# Designing a minibinder against a GAF domain-containing protein

The target is a GAF domain-containing protein from Micrococcaceae.

Target sequence: MEELTVVFARLKGLLLTELKAGQAVEDLAEAVKKSVPGSLGAGVSLIDDQGRRRSTGYTDDVVAAADALQYELGQGPCLTAWAAESTVQIDDVQQDDRWPLWSEAVAGLPLRSTLSTALIHDGKSIGALKVYSPLPSAFSTQHRK

Starting binder: MPAVSLKVPDFDTVEEAIKYADENKEKEARKYYEENGGDLIGYIAVYVQYFIIIIETKIRINQ

In silico complex, binder last:
Amino acid sequence: MEELTVVFARLKGLLLTELKAGQAVEDLAEAVKKSVPGSLGAGVSLIDDQGRRRSTGYTDDVVAAADALQYELGQGPCLTAWAAESTVQIDDVQQDDRWPLWSEAVAGLPLRSTLSTALIHDGKSIGALKVYSPLPSAFSTQHRK
Amino acid sequence: MPAVSLKVPDFDTVEEAIKYADENKEKEARKYYEENGGDLIGYIAVYVQYFIIIIETKIRINQ
Repeated sequence: MEELTVVFARLKGLLLTELKAGQAVEDLAEAVKKSVPGSLGAGVSLIDDQGRRRSTGYTDDVVAAADALQYELGQGPCLTAWAAESTVQIDDVQQDDRWPLWSEAVAGLPLRSTLSTALIHDGKSIGALKVYSPLPSAFSTQHRK
Repeated sequence: MPAVSLKVPDFDTVEEAIKYADENKEKEARKYYEENGGDLIGYIAVYVQYFIIIIETKIRINQ
């Protein structure tokens, strides 16, 4: 958690002087990547009440592409997490059939396991957090202790 | 599985939002972590939500 403390201190300085929401969200995504064991990429999105991404931050093009495909196809783990105000875990994209169009679209990416969770403030889903790994089962419940 | 949910007050200034986050984020994140079987993602999500609340406060005040 030392990584989150350092990022929080740096972003406080930026927020007190000048804020660019895209840069702040990008820096948050980097902090998430560094804080989650086994992750090779992360994303953070601010999502409005119509389900549109207002500000996004991604650590890499793989996460960015996988997220964009969810919105293009109207299905996927992060959209589902945001809409259902829940956490969605995929142990292996190649074995999961909940979002078949999205799974086919990302099949060529080095992305095998993901964890997506809604960000909820005052009863409203205001965004989503996601992490991914090119290894299956990187975020299984057996490793959350 | 339920996601992390925060209820925090509206703030009149970004400085108030930052002060509130500084005073509360670690204890809320640790509380969530301990209550949910060591959920690291939930811990991180609390921190991220406090950052987002500060960002949203700045956007609201500047609009």

All structures and binding outcomes here are computed predictions, not measurements.

## 1. Ala45Phe

Ala45, in the binder's second helix, only grazes target Thr117, Leu119 and Leu129. Binding is evaluated for Ala45Phe, which is predicted to help, so this mutant becomes the reference. The ring packs against target Leu115, Thr117 and Leu129, probably filling hydrophobic space that a methyl group cannot reach.

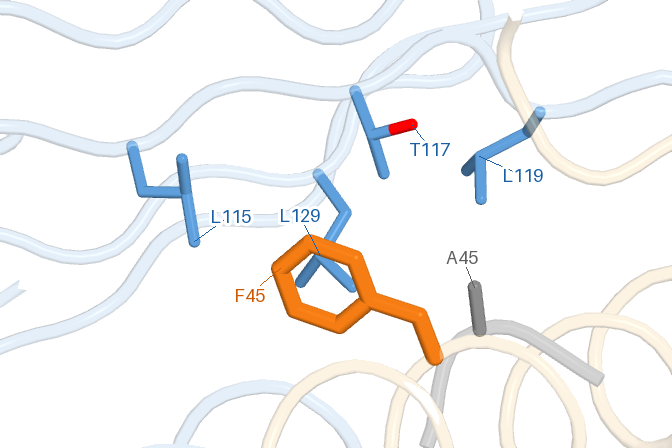
Ala45Phe (old side chain gray, new orange) with target Leu115, Thr117, Leu119 and Leu129 (blue). In every panel, a dashed line is a polar contact in that particular model; only those that persist from model to model count as bonds in the text.

## 2. Pro9Thr/Gly37Glu/Phe51Ile/Ile55Asp

Binder loop residues Pro9 and Gly37 brush target His121 and Lys145, respectively. In the second helix, Phe51 contacts target Val7, Phe8, Leu11 and Leu28, and Ile55 contacts target Ala24 and Val25. Predicted affinity turns out far lower, and no reliable complex emerges. Placing aspartate against a nonpolar patch is a plausible cause, but the four effects cannot be separated.

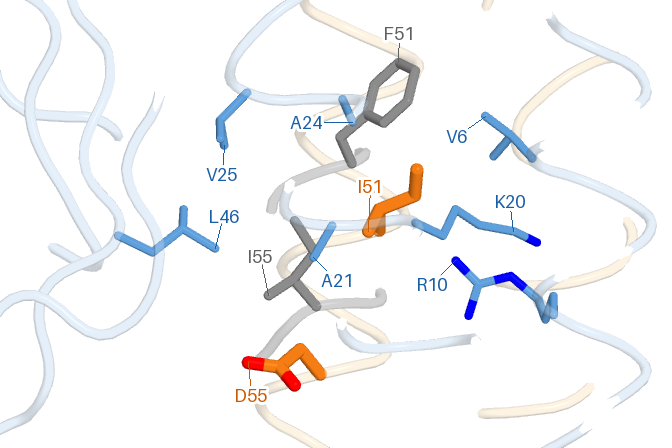
Phe51Ile and Ile55Asp with target Ala21, Ala24, Val25 and Leu46.

## 3. Gly38Glu

Gly38, in the loop between the binder's helices, lightly touches target Arg144 and Lys145. Gly38Glu likely makes the binder far looser than the reference, with no dependable pose. An acid might seem suited to these basic neighbors, and the contacts do not explain the result.

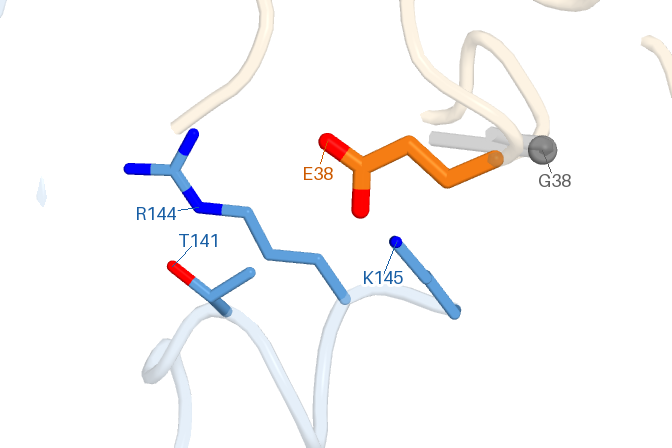
Gly38Glu, overlaid on the reference pose, with target Thr141, Arg144 and Lys145.

## 4. Asp22Val

Asp22, in the binder's first helix, forms a salt bridge with target Lys12. By the model's reckoning, the Asp22Val mutant is a much weaker binder and cannot be placed with confidence. Valine cannot pair with lysine, and its branched side chain is not ideal in a helix; both may contribute.

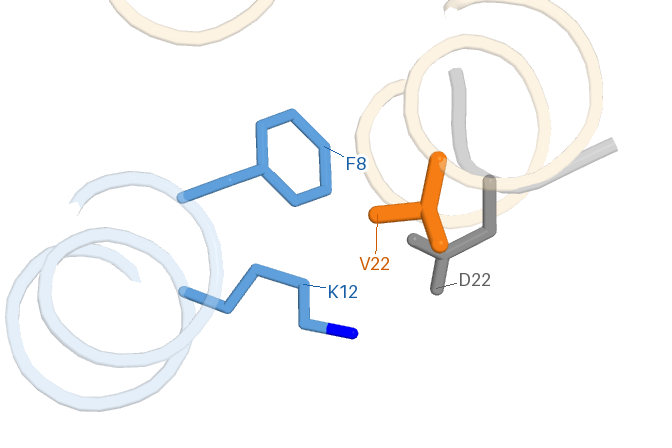
Asp22Val, overlaid on the reference pose, with target Phe8 and Lys12.

## 5. Tyr47Ser

Tyr47, in the binder's second helix, rests against target Leu4. Computed scoring places Tyr47Ser far below the reference, and its binding mode is uncertain. Serine keeps a hydroxyl but lacks the ring, suggesting that reach and nonpolar surface matter here.

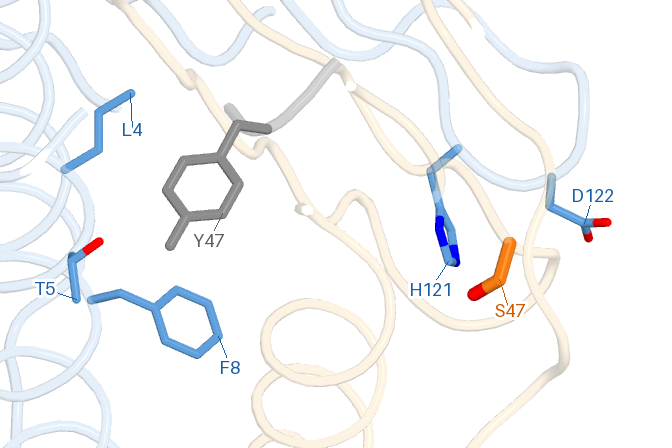
Tyr47Ser, overlaid on the reference pose, with target Leu4, Thr5 and Phe8.

## 6. Glu56Leu

Glu56, late in the binder's second helix, lies against target Ile126. The Glu56Leu change helps predicted binding and joins Phe45 in the reference. Leucine keeps the same partner, presumably suiting its hydrocarbon surface better than a carboxylate does. Nearby, binder Ile55 gains contact with target Leu15, and binder Lys58 hydrogen-bonds to the backbone of target Thr17.

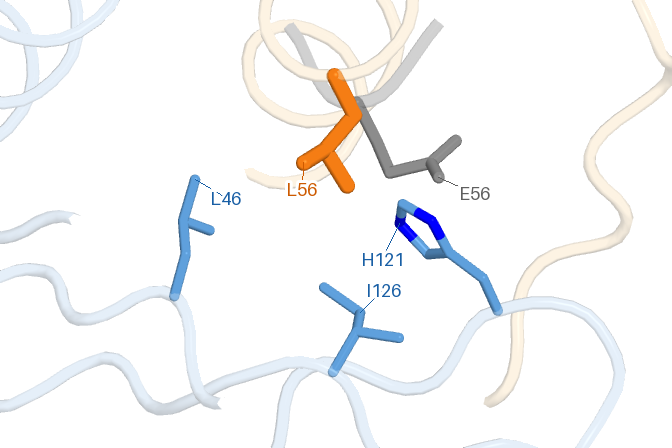
Glu56Leu with target Leu46, His121 and Ile126.

## 7. Gln49Ile

Gln49, midway along the binder's second helix, contacts target Leu119 and hydrogen-bonds to the backbone of target Ile120. Evaluation of Gln49Ile predicts that it hurts binding, so the reference stands. Isoleucine packs against both residues but cannot make that hydrogen bond, and binder Met1 loses its backbone bond to target Thr87. In this background, those losses may outweigh the new backbone bonds from binder Val4 and Val8.

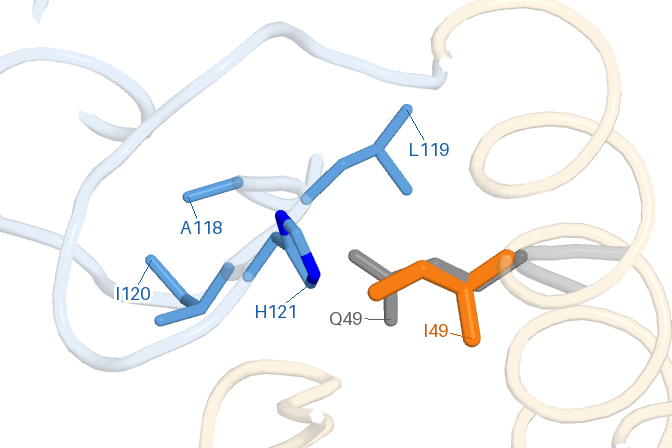
Gln49Ile with target Ala118, Leu119, Ile120 and His121.

## 8. Lys25Met/Leu40Lys/Phe45Ala/Gln49Ile

Binder Lys25, in the first helix, has no lasting target contact. Leu40, at the start of the second, touches target Met1 and shares a backbone hydrogen bond with target Arg144. Phe45 contacts target Leu115, Thr117, Leu129 and Val131, while Gln49 engages target Leu119 and Ile120. Predicted affinity turns out higher, and all four mutations enter the reference.

Met25 still has no steady partner, Lys40 lies against target Arg144, Ala45 makes only slight contact, and Ile49 meets target Leu119. Binder Val4 gains backbone bonds to target Ala118 and Ile120, and binder Val8 gains one to target His121. No single mutation can take the credit. Still, the improved mutant drops a previously helpful ring and includes a previously harmful isoleucine, so a side chain's value appears to depend on its neighbors.

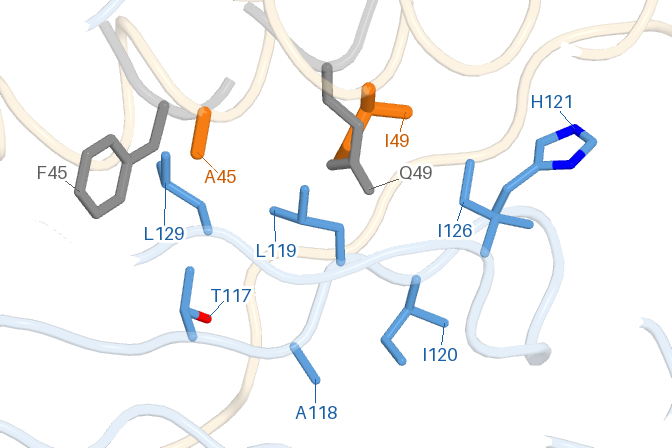
Phe45Ala and Gln49Ile with target Thr117, Leu119, Ile120 and Leu129.

## 9. Val48Glu

Val48, in the binder's second helix, sits against target Leu28 and Leu119. Val48Glu likely makes the binder neither tighter nor looser, and valine stays. Glutamate contacts target Leu28 and Val32, perhaps through its methylene groups. The contacts do not explain why a charge is tolerated among these nonpolar residues.

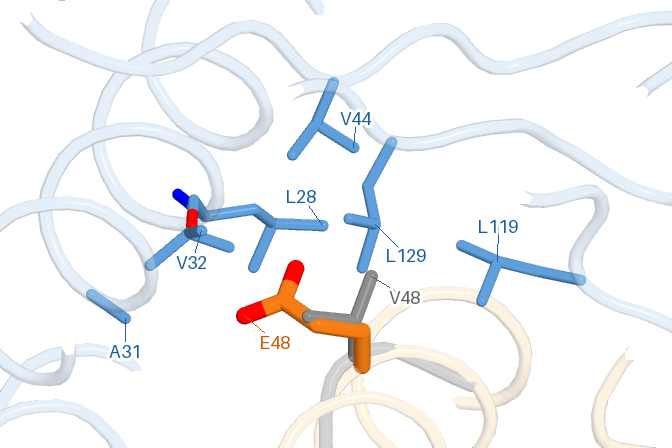
Val48Glu with target Leu28, Val32 and Leu119.

## 10. Ile53Thr

Ile53, in the same binder helix, packs against target His121 and Ile126. By the model's reckoning, Ile53Thr is a weaker binder than the reference. Threonine only skims both partners, so its smaller, more polar side chain probably covers this patch too poorly.

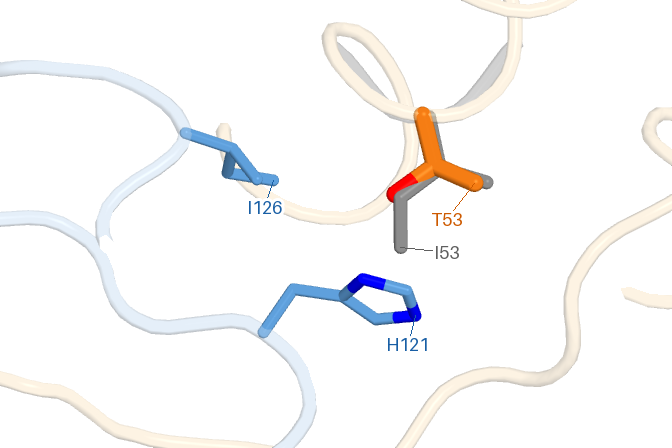
Ile53Thr with target His121 and Ile126.

## 11. Gly38Tyr

Binder loop residue Gly38 now just brushes target Arg144. Computed scoring places Gly38Tyr level with the reference, which keeps glycine. Tyrosine makes only glancing contact with target Gln142, His143 and Lys145. Since a large ring is tolerated, size alone is unlikely to explain the earlier glutamate result, although the background differs.

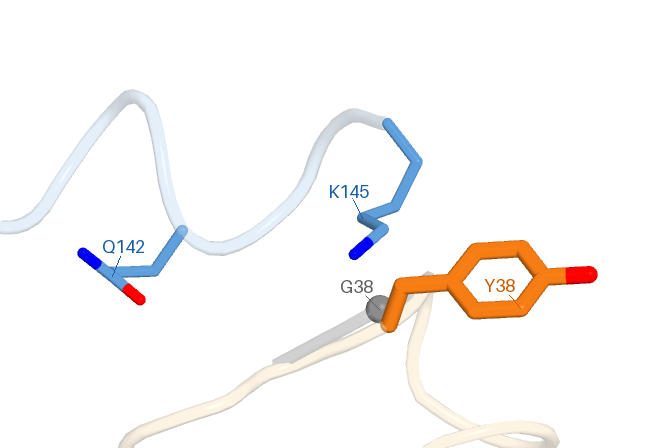
Gly38Tyr with target Gln142 and Lys145.

## 12. Val4Ser/Lys7Ala/Asp22Lys/Lys58Val

Val4, in the binder's strand, makes backbone bonds to target Ala118 and Ile120, and nearby Lys7 touches target Asp122. Binder Asp22 pairs with target Lys12. Binder Lys58 hydrogen-bonds to the backbones of target Leu15 and Thr17 and contacts target Leu19. The combined change hurts predicted binding.

Ser4 keeps only the bond to target Ile120, and Ala7 scarcely reaches target Asp122. Lys22 contacts target Phe8 but brings a like charge close to target Lys12. Val58 touches target Leu15 without hydrogen bonding. Repulsion and lost bonds could each contribute.

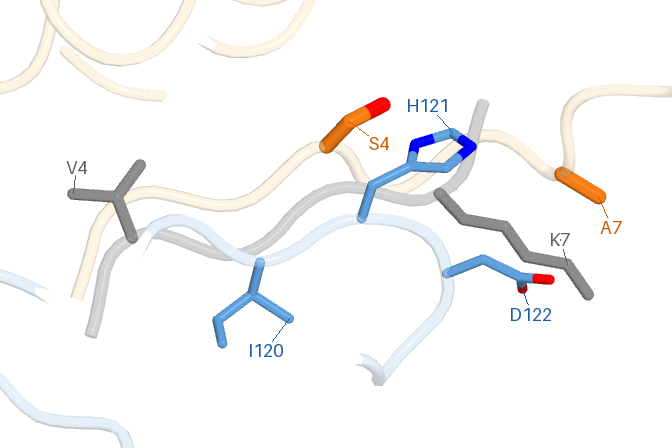
Val4Ser and Lys7Ala, with the reference overlaid on the new pose, beside target Ile120, His121 and Asp122.

## 13. Val4Leu/Ser5Val/Lys40Glu/Tyr47Lys

In the binder's strand, Val4 bonds to the backbones of target Ala118 and Ile120, and Ser5 touches the latter. Binder Lys40 contacts target Arg144, while Tyr47 packs against target Leu4 and Phe8 and hydrogen-bonds to target Thr5. Evaluation predicts that this mutant hurts binding greatly, leaving no trustworthy pose. Losing the tyrosine ring is a reasonable suspect given Tyr47Ser, but it is not isolated here.

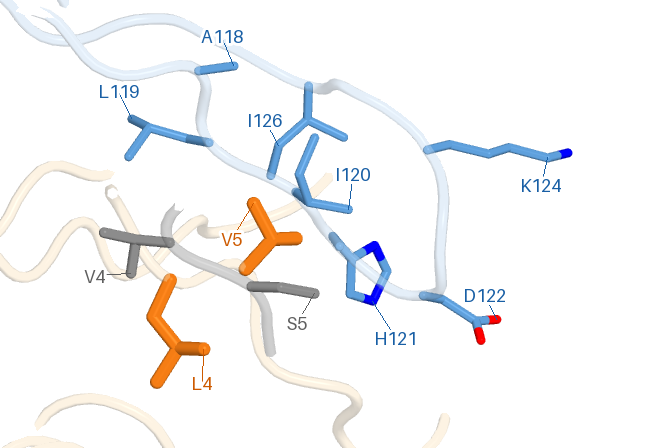
Val4Leu and Ser5Val, overlaid on the reference pose, with target Ala118, Ile120 and Asp122.

## 14. Asp22Ser/Phe51Ile/Ile52Thr/Ile55Val

Binder Asp22 pairs with target Lys12. Along the second helix, Phe51 spans target Phe8, Leu11, Lys12, Leu15 and Leu28; Ile52 meets target Leu46 and Ile126; and Ile55 meets target Leu15 and Ala24. Predicted affinity turns out lower.

Ser22 loses the salt bridge, Ile51 no longer reaches target Lys12 or Leu15, Thr52 keeps its partners, and Val55 shifts to target Ala21. Shrinking several side chains together probably loosens the fit. A complex is still predicted, so the salt bridge appears useful rather than indispensable.

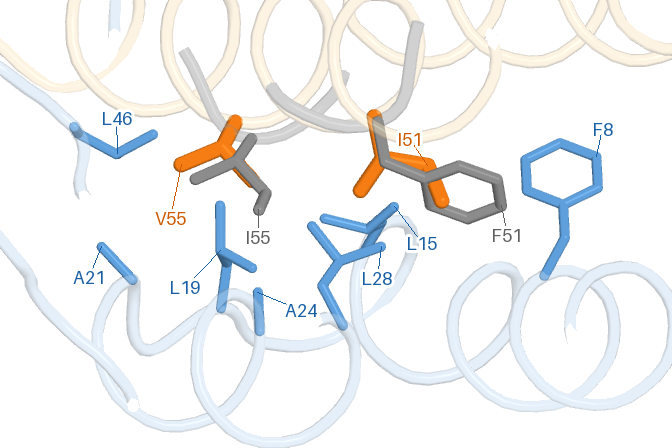
Phe51Ile and Ile55Val with target Phe8, Leu15, Ala21, Ala24 and Leu28.

## 15. Met1Gly

The binder's N-terminal Met1 contacts target Thr87 and Gln89 and shares a backbone bond with the former. Met1Gly likely leaves binding about as tight, and methionine stays. Glycine loses the packing but keeps the bond, suggesting that the side chain adds little.

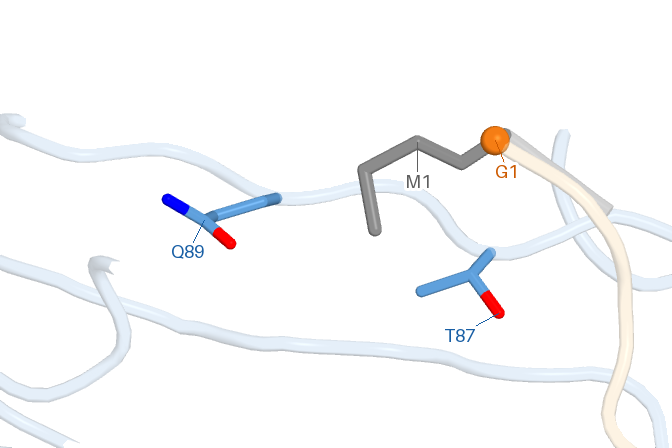
Met1Gly with target Thr87 and Gln89.

## 16. Lys40Tyr

Lys40, opening the binder's second helix, lies against target Arg144. By the model's reckoning, Lys40Tyr binds about as well as the reference, which is unchanged. Tyrosine keeps that contact and adds hydrogen bonds to the backbones of target Ser35 and Arg144. Such bonds may merely replace bonds to water, yielding little net gain.

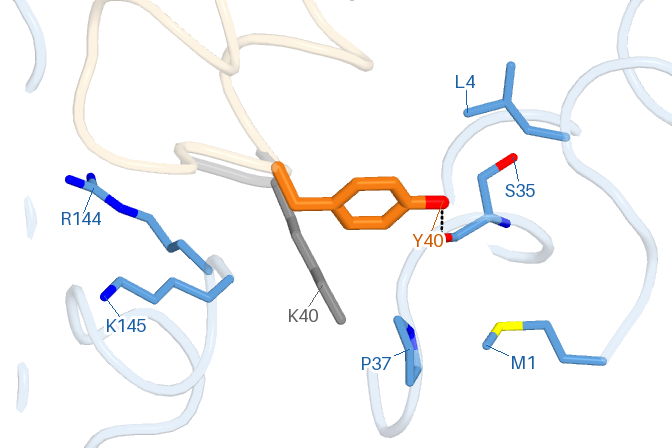
Lys40Tyr with target Ser35, Arg144 and Lys145.

## 17. Tyr33Asp

Tyr33, in the binder's first helix, grazes target Lys145. Computed scoring places Tyr33Asp level with the reference, so tyrosine stays. Aspartate finds no steady target partner, consistent with a peripheral position that contributes little.

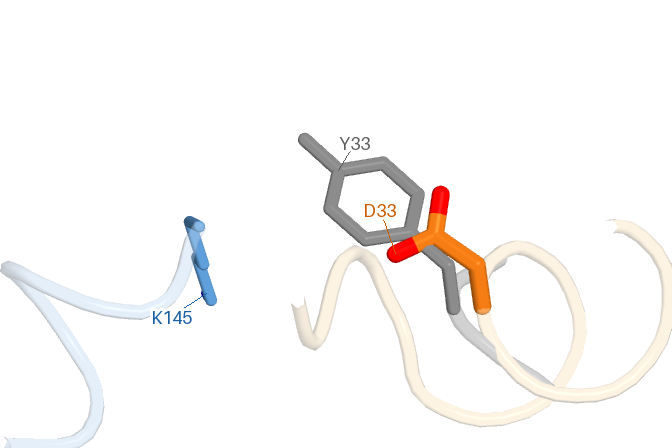
Tyr33Asp with target Lys145.

## The best design

The best design is mutant 8, which differs from the start by Lys25Met/Leu40Lys/Gln49Ile/Glu56Leu. It is predicted to bind far better than the starting design, with a confidently modelled interface.

Final binder: MPAVSLKVPDFDTVEEAIKYADENMEKEARKYYEENGGDKIGYIAVYVIYFIIIILTKIRINQ

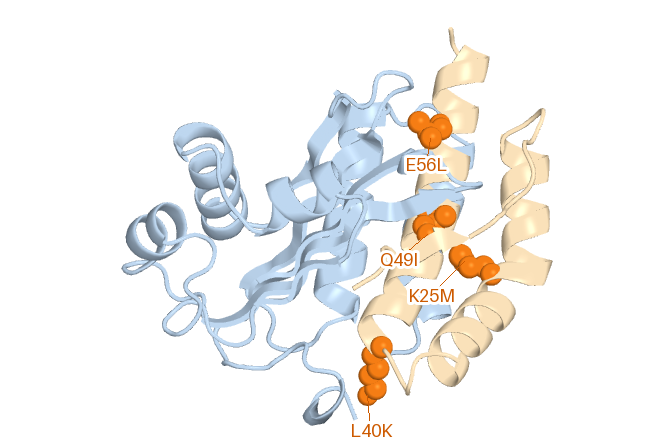
The final complex, with the target pale blue, the binder pale orange and side chains that differ from the start as orange spheres.

## What this target wants from a binder

The predictions favor a largely hydrophobic helix, supported by a short strand whose Val4 and Leu6 make backbone bonds along target Ala118 to Asp122. On the helix, they favor an aromatic residue at binder position 47, against target Leu4 and Phe8, and sizeable aliphatic residues at 53 and 56, against target Ile126. Large nonpolar side chains at 51, 52 and 55 also look preferable, although these were changed only in combinations.

Among the binder's polar contacts, the predictions favor Asp22 opposite target Lys12 and, less directly, Lys58 reaching the backbones of target Leu15 and Thr17. Binder positions 45 and 49 depend on context, while 1, 33, 40 and 48 each tolerate a very different residue.

The predictions argue against shrinking binder Tyr47 or Ile53, replacing Asp22, or placing glutamate at position 38. They also caution against counting on extra contacts alone to improve binding.